Side-chain swaps in a minibinder against a Spo0A C-terminal domain

The target is a sporulation initiation factor Spo0A C-terminal domain-containing protein from Oscillospiraceae, possibly just one domain of it: MSYYVFSLNWRRIKMTETIEIRTLLMSLGIGPKYRGFQYTIYAVTLTLEDEERLFSVTRSLYGDVAAHFSTTWNCVERNIRTVIAVCWKNNREKLEEIAGYHMTKQPTPADFISILYNHLYRKISA

The starting design is a 73-residue minibinder: MARSAAEAVRRSRRIFRDFVRYVRRLLAAGDDDDDDDDAARARFRTDQFLRLLKRRGDPAFPEFSSIFGSLLA

This is the structural model for those sequences.
């Protein structure tokens, strides 16, 4: 009984997180046609499971994402930078609103993932 | 169990050290027009880091709070 209920609740929590990440990215103008869309969803998912990952993005997080999608560290970074550029061009004001600070240059992938994490963590925790 | 806990501590210490270096590097690069951006990013990231330590009850919290308070002053 308890293991079955626990497993179903974990599935529901994980699915809810994915939906929230997808919804947030789409509100920033980033859709599924970009490779970086799925890379970003998975990266944020990993940070929600272990917040320490926000502080080892270059050393650890990119590698784990790359392994998951059977690609390279450089490919992950490049494709996430592409979706950041799309967001910067089309939805900069919303990105600044979520971050809570003004930006004169587009964020790095580490900054971008950290901003997404913070917004979602506060929303999910509320 | 003890080996797993010791490994987790060593991993966290490495991550913390690398993060302090990152913040120092971010703030040191500010010879250009981007200094205000870098300071804002550093505040965001250090707040996020300190909240993690505080939520965990990590005994290192006072030390890192002092380090980042100095760097961002």

The site is largely helical. On one side, target Leu54 and Phe55 sit among the acidic Asp50, Glu51 and Glu52 and the basic Arg59. On the other, a target loop carrying Tyr101 and Thr104 leads into a helix bearing Asp111, Ser114, Ile115, Asn118 and Tyr121. The binder meets this surface with its first two helices.

Nothing here is measured in a lab: the structures are predicted, and each effect is judged from a computed assessment of the interface. Each trial is made from, and compared with, the best design so far. Below, residues belong to the binder unless marked as the target's.

Trial 1. What follows from swapping Asp18 to Arg, Phe19 to Asn and Gln48 to Arg? In helix 1, Asp18 forms a salt bridge with target Arg59 and Phe19 rests on target Phe55. In helix 2, Gln48 touches target Leu54, Phe55 and Ser114.

Prediction: The variant scores far below the start, with no reliable placement on the target. Likely causes are charge repulsion at target Arg59 and lost aromatic packing, though the swaps cannot be separated.

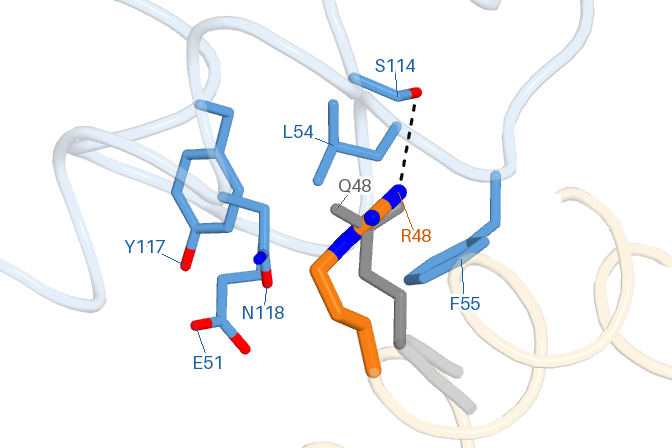
Gln48 to Arg, with the old side chain gray, the new one orange, and target residues including Leu54, Phe55 and Ser114 blue. Only one of the repeated predictions is pictured each time, with dashes for its possible hydrogen bonds; the text counts only contacts that most of the models share.

Trial 2. How do Asp37 to Ala and Asp38 to Asn fare? Early in helix 2, Asp37 touches target Met103 and hydrogen-bonds to target Thr104 and Lys105, while Asp38 pairs with that lysine's charge.

Prediction: Predicted affinity rises, and both swaps are kept. Ala37 sits against target Thr104, Asn38 only grazes target Lys105, and Asp34 gains a hydrogen bond to target Thr104. Thinning a crowded run of negative charges may steady the helix.

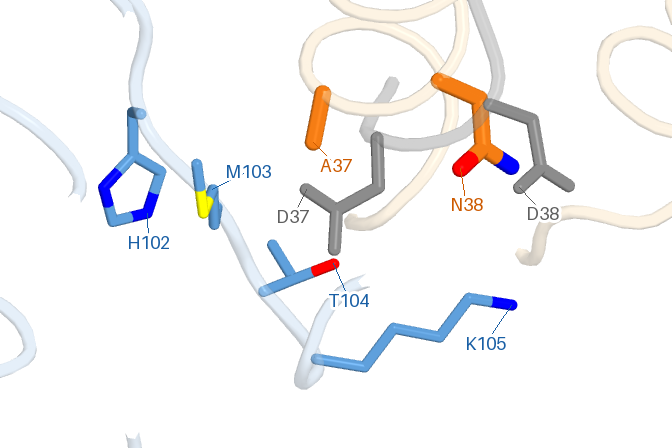
Asp37 to Ala and Asp38 to Asn beside target Met103, Thr104 and Lys105.

Trial 3. What about Ala40 to Gly with Phe49 to His? Both lie in helix 2, Ala40 against target Tyr101 and Phe49 against target Phe55.

Prediction: The pair is computed to be strongly unfavorable. His49 still meets target Phe55, but Gly40 scarcely reaches target Tyr101, and Ser12 and Ile15 lose contacts. Either the missing methyl group or the more polar ring could be responsible.

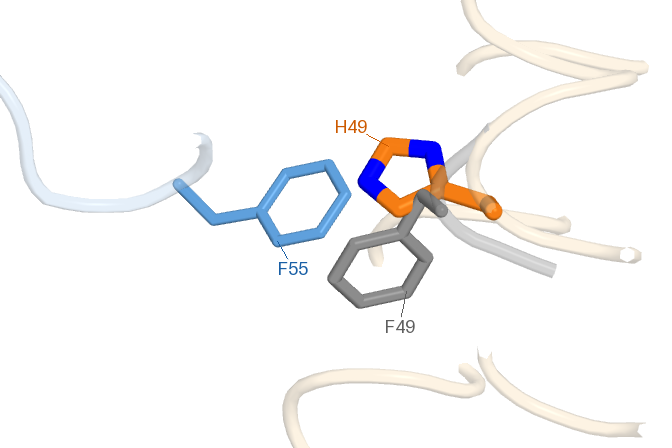
Phe49 to His beside target Phe55.

Trial 4. What comes of Gln48 to Leu, Ala60 to Asp and Phe61 to Leu? Gln48 touches target Leu54 and Phe55 and hydrogen-bonds to target Ser114. The other two, in helix 3, make no lasting target contact.

Prediction: The set is predicted to be beneficial, and all three swaps carry forward. Leu48 lies against target Ser114 and Asn118, while Asp60 and Leu61 stay off the interface. A nonpolar, helix-favoring residue may suit position 48, although helix 3 could contribute through the fold.

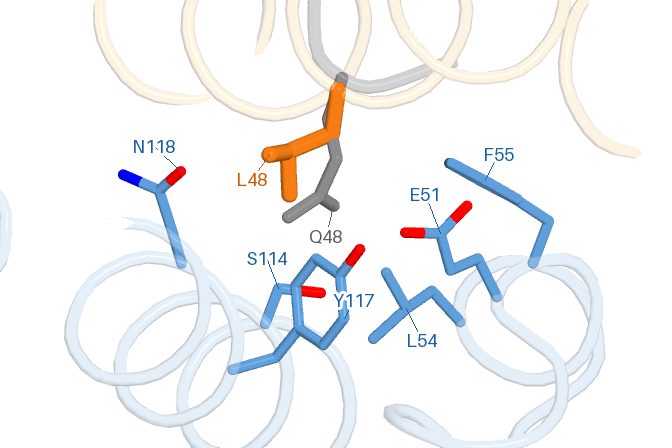
Gln48 to Leu among target Leu54, Phe55, Ser114 and Asn118.

Trial 5. How does helix 1 take Ser12 to Lys and Phe16 to Leu? Ser12 hydrogen-bonds to target Glu52, and Phe16 leans on the same residue.

Prediction: Predicted affinity falls. Lys12 merely brushes target Glu52, and Leu16 has no stable contact. Two contacts seem to be given up without a salt bridge in return, so a nearby opposite charge does not guarantee pairing.

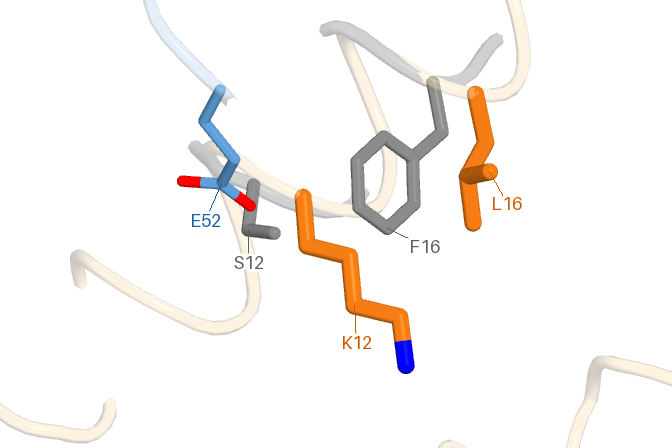
Ser12 to Lys and Phe16 to Leu near target Glu52.

Trial 6. What do Arg41 to Gln, Leu52 to Phe and Arg56 to Trp do in helix 2? Arg41 touches target Tyr101 and bridges to target Asp111, Leu52 covers target Glu51, Glu52 and Phe55, and Arg56 bridges to target Glu52.

Prediction: They are predicted to destabilize the complex greatly. Gln41 hydrogen-bonds to target Asp111, Phe52 keeps leucine's partners, and Trp56 touches target Glu52. Losing both salt bridges and adding bulk may explain the result, even though Arg11 now pairs with target Glu52.

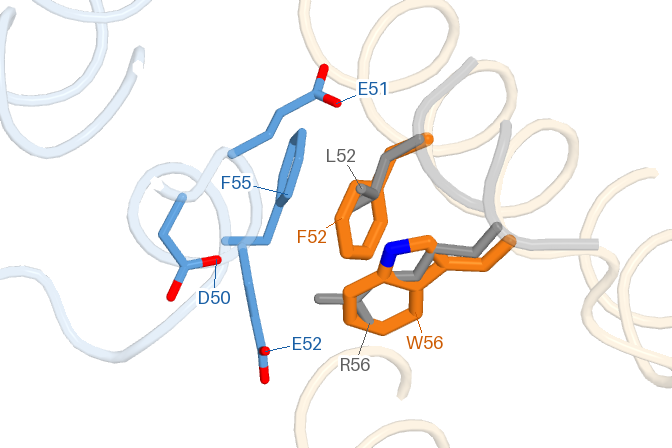
Leu52 to Phe and Arg56 to Trp by target Asp50, Glu51, Glu52 and Phe55.

Trial 7. What results from Arg41 to Ile, Arg51 to Ser and Ser66 to Pro? Arg41 pairs with target Asp111, and Arg51 hydrogen-bonds to target Asn118 and lies on target Tyr121. Ser66, in helix 3, is off the interface.

Prediction: The variant scores far below the best design so far, and its position on the target is uncertain. Removing two interface arginines could do this, as could a proline that disrupts helix 3.

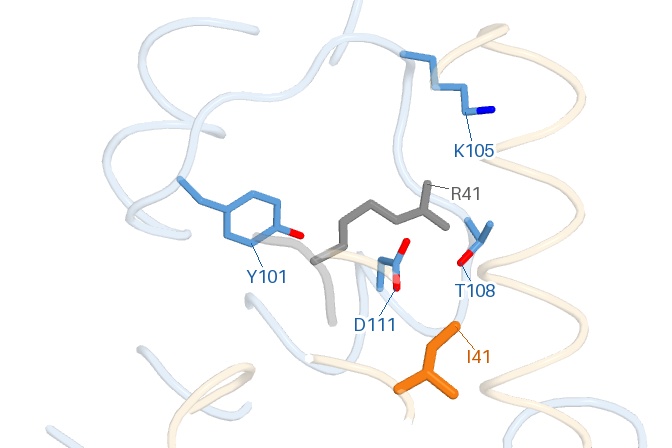
Arg41 to Ile, overlaid on the earlier design's pose, near target Tyr101 and Asp111.

Trial 8. How do Ile15 to Phe, Leu48 to Ile and Arg51 to Met fare? Ile15, in helix 1, nestles against target Glu52, Phe55 and Ser56. Leu48 meets target Ser114 and Asn118, and Arg51 meets target Asn118 and Tyr121.

Prediction: The combination is predicted to be highly deleterious, and no dependable complex emerges. Phenylalanine may be too bulky, isoleucine branches close to the backbone, and methionine cannot donate arginine's hydrogen bond. Any of these could matter.

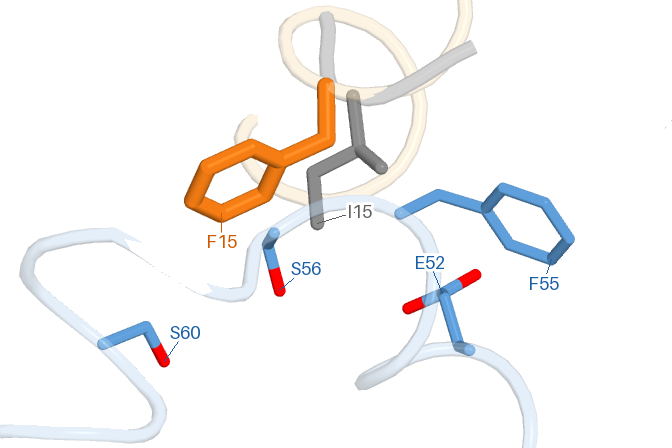
Ile15 to Phe, overlaid on the earlier design's pose, by target Glu52, Phe55 and Ser56.

Trial 9. What about Asp34 to Ser and Phe49 to Trp? Asp34 only grazes target Thr104, while Phe49 rests on target Phe55.

Prediction: Predicted affinity falls steeply, leaving no trustworthy contacts to inspect. The larger ring may not fit beside target Phe55, but a role for Ser34 cannot be excluded.

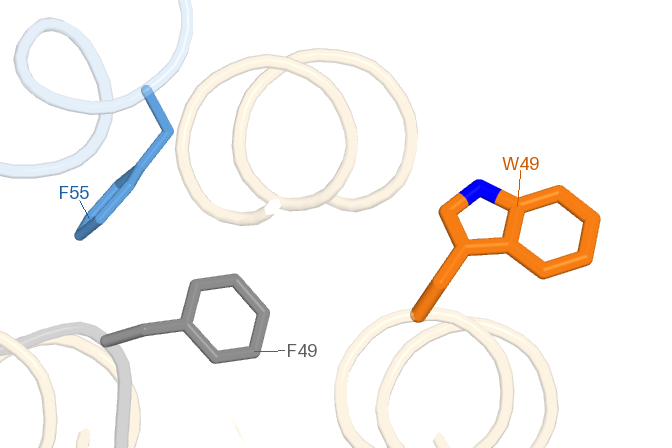
Phe49 to Trp, overlaid on the earlier design's pose, beside target Phe55.

Trial 10. What does Arg51 to Tyr do alone? Arg51 reaches from helix 2 to target Asn118 and Tyr121.

Prediction: This single swap is computed to be very unfavorable, and the binder finds no convincing placement. Position 51 probably needs arginine's charge or its long, flexible hydrogen-bonding reach. That also fits the serine and methionine variants of trials 7 and 8.

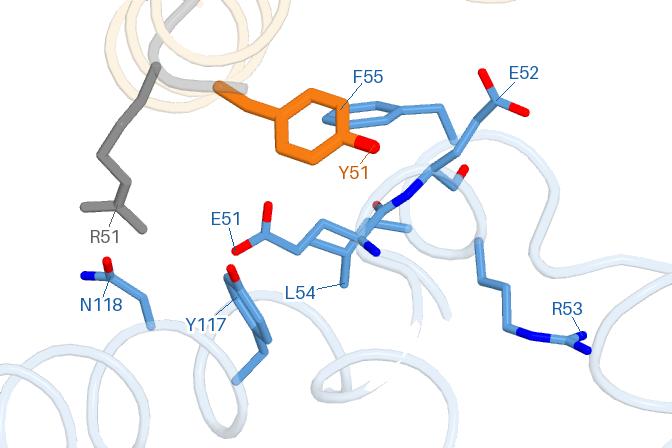
Arg51 to Tyr, overlaid on the earlier design's pose, with target Glu51, Tyr117 and Asn118.

Trial 11. What is the effect of Asp36 to Glu? Asp36 sits in the acidic stretch of helix 2 without a regular target partner.

Prediction: The swap is predicted to be neutral and is not kept. Glu36 also stays clear of the target, so the same charge on a longer side chain presumably changes little.

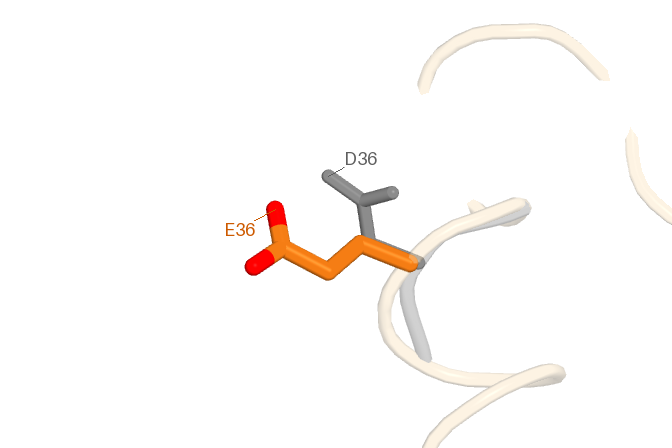
Asp36 to Glu, with no target residue near enough to draw.

Trial 12. What follows from Arg45 to Pro? Midway along helix 2, Arg45 bridges to target Asp111 and hydrogen-bonds to target Ser114 and the backbone of target Leu54.

Prediction: The swap is predicted to destabilize the complex severely, and no clear binding arrangement remains. Proline cannot make these bonds and lacks the backbone NH a helix needs, so both contacts and shape probably suffer.

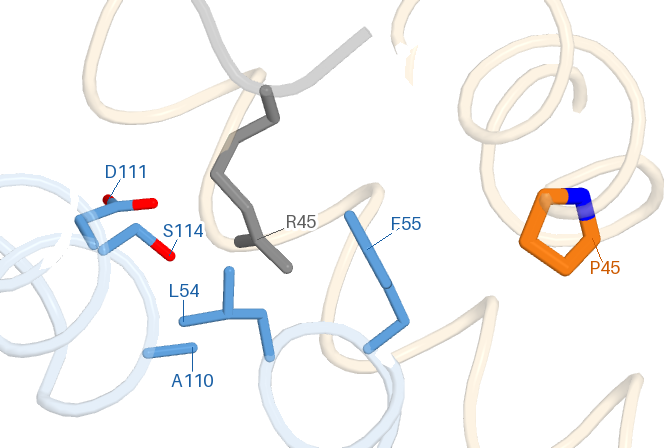
Arg45 to Pro, overlaid on the earlier design's pose, among target Leu54, Asp111 and Ser114.

Trial 13. How does Ala40 to Met fare? The methyl group of Ala40 lies against target Tyr101.

Prediction: The variant scores about level with the best design so far, and alanine stays. Met40 still touches target Tyr101, while Ala37 loses contact with target Thr104. There appears to be room for a longer side chain, but no net reward.

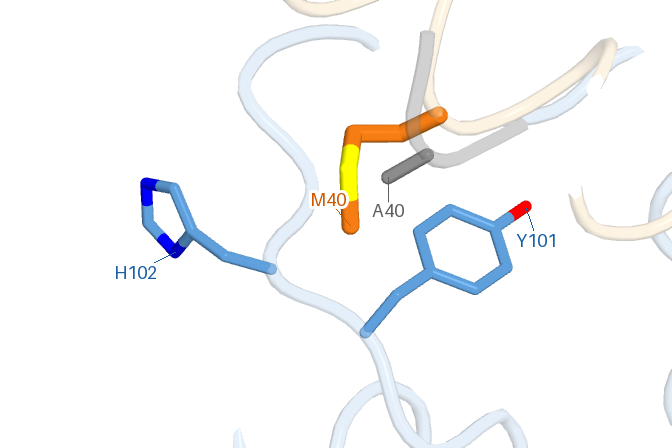
Ala40 to Met beside target Tyr101 and His102.

Trial 14. What does Tyr22 to Trp do? Tyr22, in helix 1, only brushes target Asp111.

Prediction: The swap is computed to be favorable and carries forward. Trp22 makes no lasting target contact, and Arg45 loses its salt bridge to target Asp111. The contacts do not explain the gain.

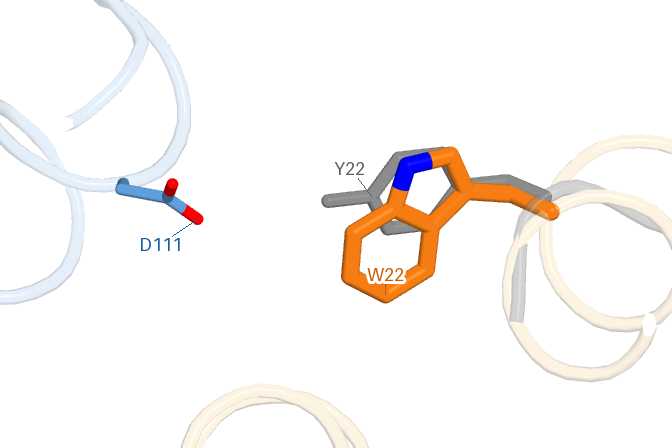
Tyr22 to Trp near target Asp111.

Trial 15. What comes of Ala40 to Gly, Leu52 to Met and Asp58 to Asn? Ala40 meets target Tyr101, Leu52 covers target Glu51, Glu52 and Phe55, and Asp58 sits in a loop off the interface.

Prediction: Predicted affinity falls sharply. Met52 keeps the same partners, but Gly40 hardly touches target Tyr101, and Asp18 loses its bridge to target Arg59. Glycine, shared with trial 3, is a plausible cause.

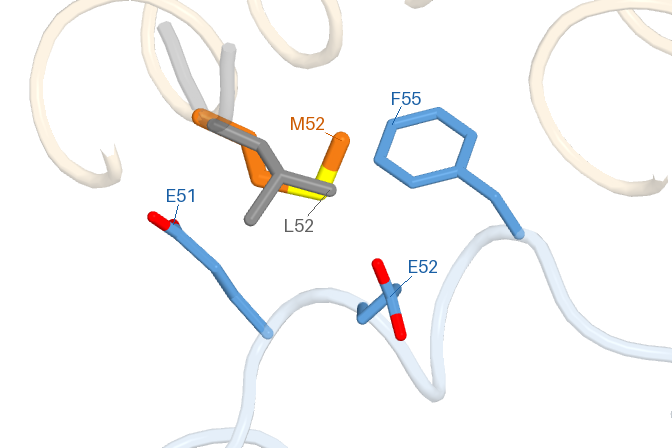
Leu52 to Met against target Glu51, Glu52 and Phe55.

Trial 16. What if only Ala40 to Gly and Leu52 to Met are made? As before, Ala40 faces target Tyr101, and Leu52 faces target Glu51, Glu52 and Phe55.

Prediction: The pair is predicted to be strongly deleterious. Again Met52 holds its contacts, Gly40 nearly loses target Tyr101, and the Asp18 salt bridge disappears. The drop does not require Asn58, though these two swaps remain unseparated.

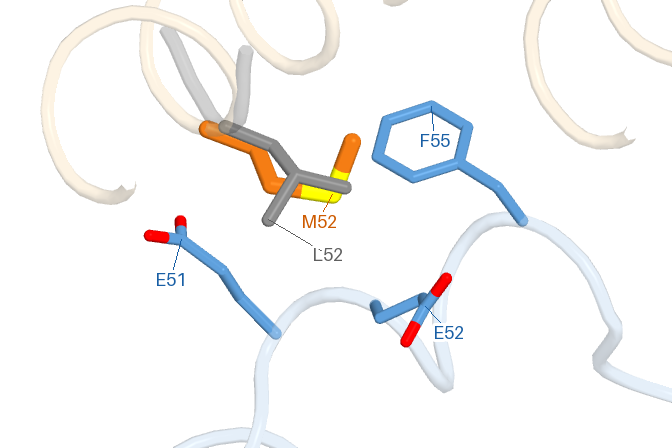
Leu52 to Met with target Glu51, Glu52 and Phe55.

Trial 17. How do Arg21 to Pro and Ala40 to Gly fare together? Arg21, in helix 1, has no regular target partner, while Ala40 rests on target Tyr101.

Prediction: The variant scores far below the best design so far. Pro21 stays off the target, Gly40 only grazes target Tyr101, and Ser12, Ile15 and Leu48 each lose a contact. Both new residues are poor helix formers, so either may loosen the binding face.

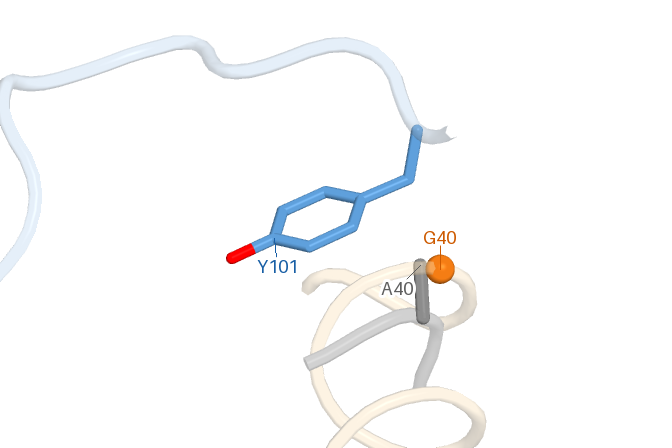
Ala40 to Gly beside target Tyr101.

Trial 18. What results from Ile15 to Leu, Phe44 to Tyr and Arg45 to Asn? Ile15 touches target Glu52, Phe55 and Ser56. Phe44, in helix 2, sits among target Tyr101, Ser114, Ile115 and Asn118. Arg45 hydrogen-bonds to target Leu54's backbone and lies on target Phe55.

Prediction: The set is computed to be highly unfavorable. Tyr44 gains a hydrogen bond to target Asn118 but loses target Ser114, Leu15 keeps only target Glu52, and Asn45 makes just glancing contacts. Thinner packing around target Phe55 probably outweighs the new bond.

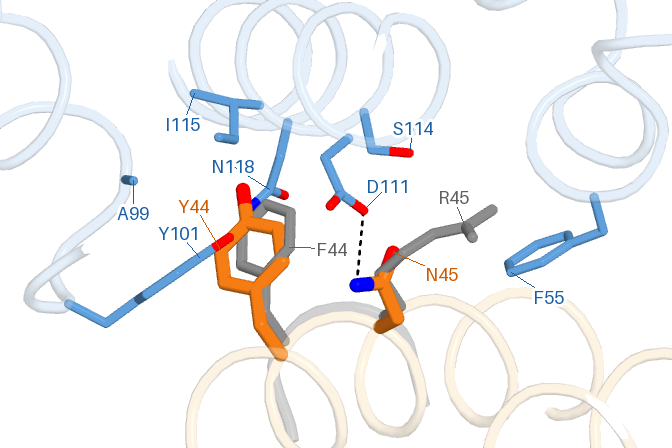
Phe44 to Tyr and Arg45 to Asn among target Phe55, Tyr101, Ser114 and Asn118.

Trial 19. What about Asp36 to Glu with Ala40 to Gly? Asp36 is off the interface, and Ala40 touches target Tyr101.

Prediction: The pair is predicted to destabilize the complex greatly. Glu36 finds no partner, Gly40 scarcely reaches target Tyr101, and Ser12 and Ile15 lose contacts. Glu36 alone is neutral in trial 11, albeit without Trp22, so glycine is the likely cause. Since alanine and methionine both serve, position 40 seems to need a side chain to meet target Tyr101, support the helix, or both.

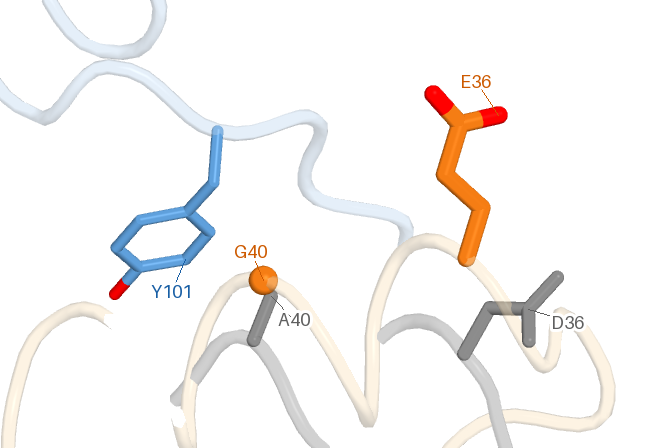
Ala40 to Gly and Asp36 to Glu, with target Tyr101.

The best design overall comes from trial 14 and scores far above the start, with a confidently predicted interface. It carries Tyr22 to Trp, Asp37 to Ala, Asp38 to Asn, Gln48 to Leu, Ala60 to Asp and Phe61 to Leu.

Its sequence is: MARSAAEAVRRSRRIFRDFVRWVRRLLAAGDDDDDDANAARARFRTDLFLRLLKRRGDPDLPEFSSIFGSLLA

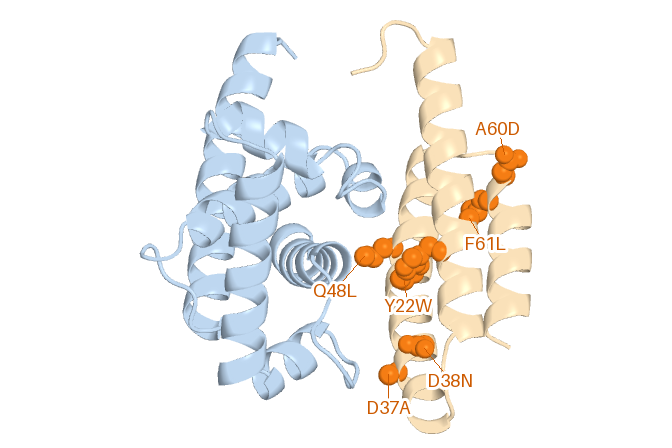
The whole final complex, with the target pale blue, the binder pale orange, and side chains that differ from the start as orange spheres.

The predictions favor a binder that surrounds target Phe55 with the nonpolar Ile15, Phe19, Phe49 and Leu52, and sets Phe44 and Leu48 against target Ser114 and Asn118. Position 40 needs a side chain facing target Tyr101, and alanine suffices.

Around this core, they favor matched polar partners: Arg41 with target Asp111, Arg45 with the backbone of target Leu54, Arg51 with target Asn118, Arg55 and Arg56 with the target's acidic patch, Asp18 with target Arg59, and Ser12 with target Glu52. They also favor tryptophan at position 22 and an uncharged pair at 37 and 38.

The clearest things to avoid are glycine at 40, proline at 45 and replacing Arg51, especially with tyrosine. Other helical prolines, lost salt bridges at 18, 41 or 56, and bulkier aromatics at 15, 49 or 52 also accompany large predicted losses, but only in combined swaps, so those cautions are less certain.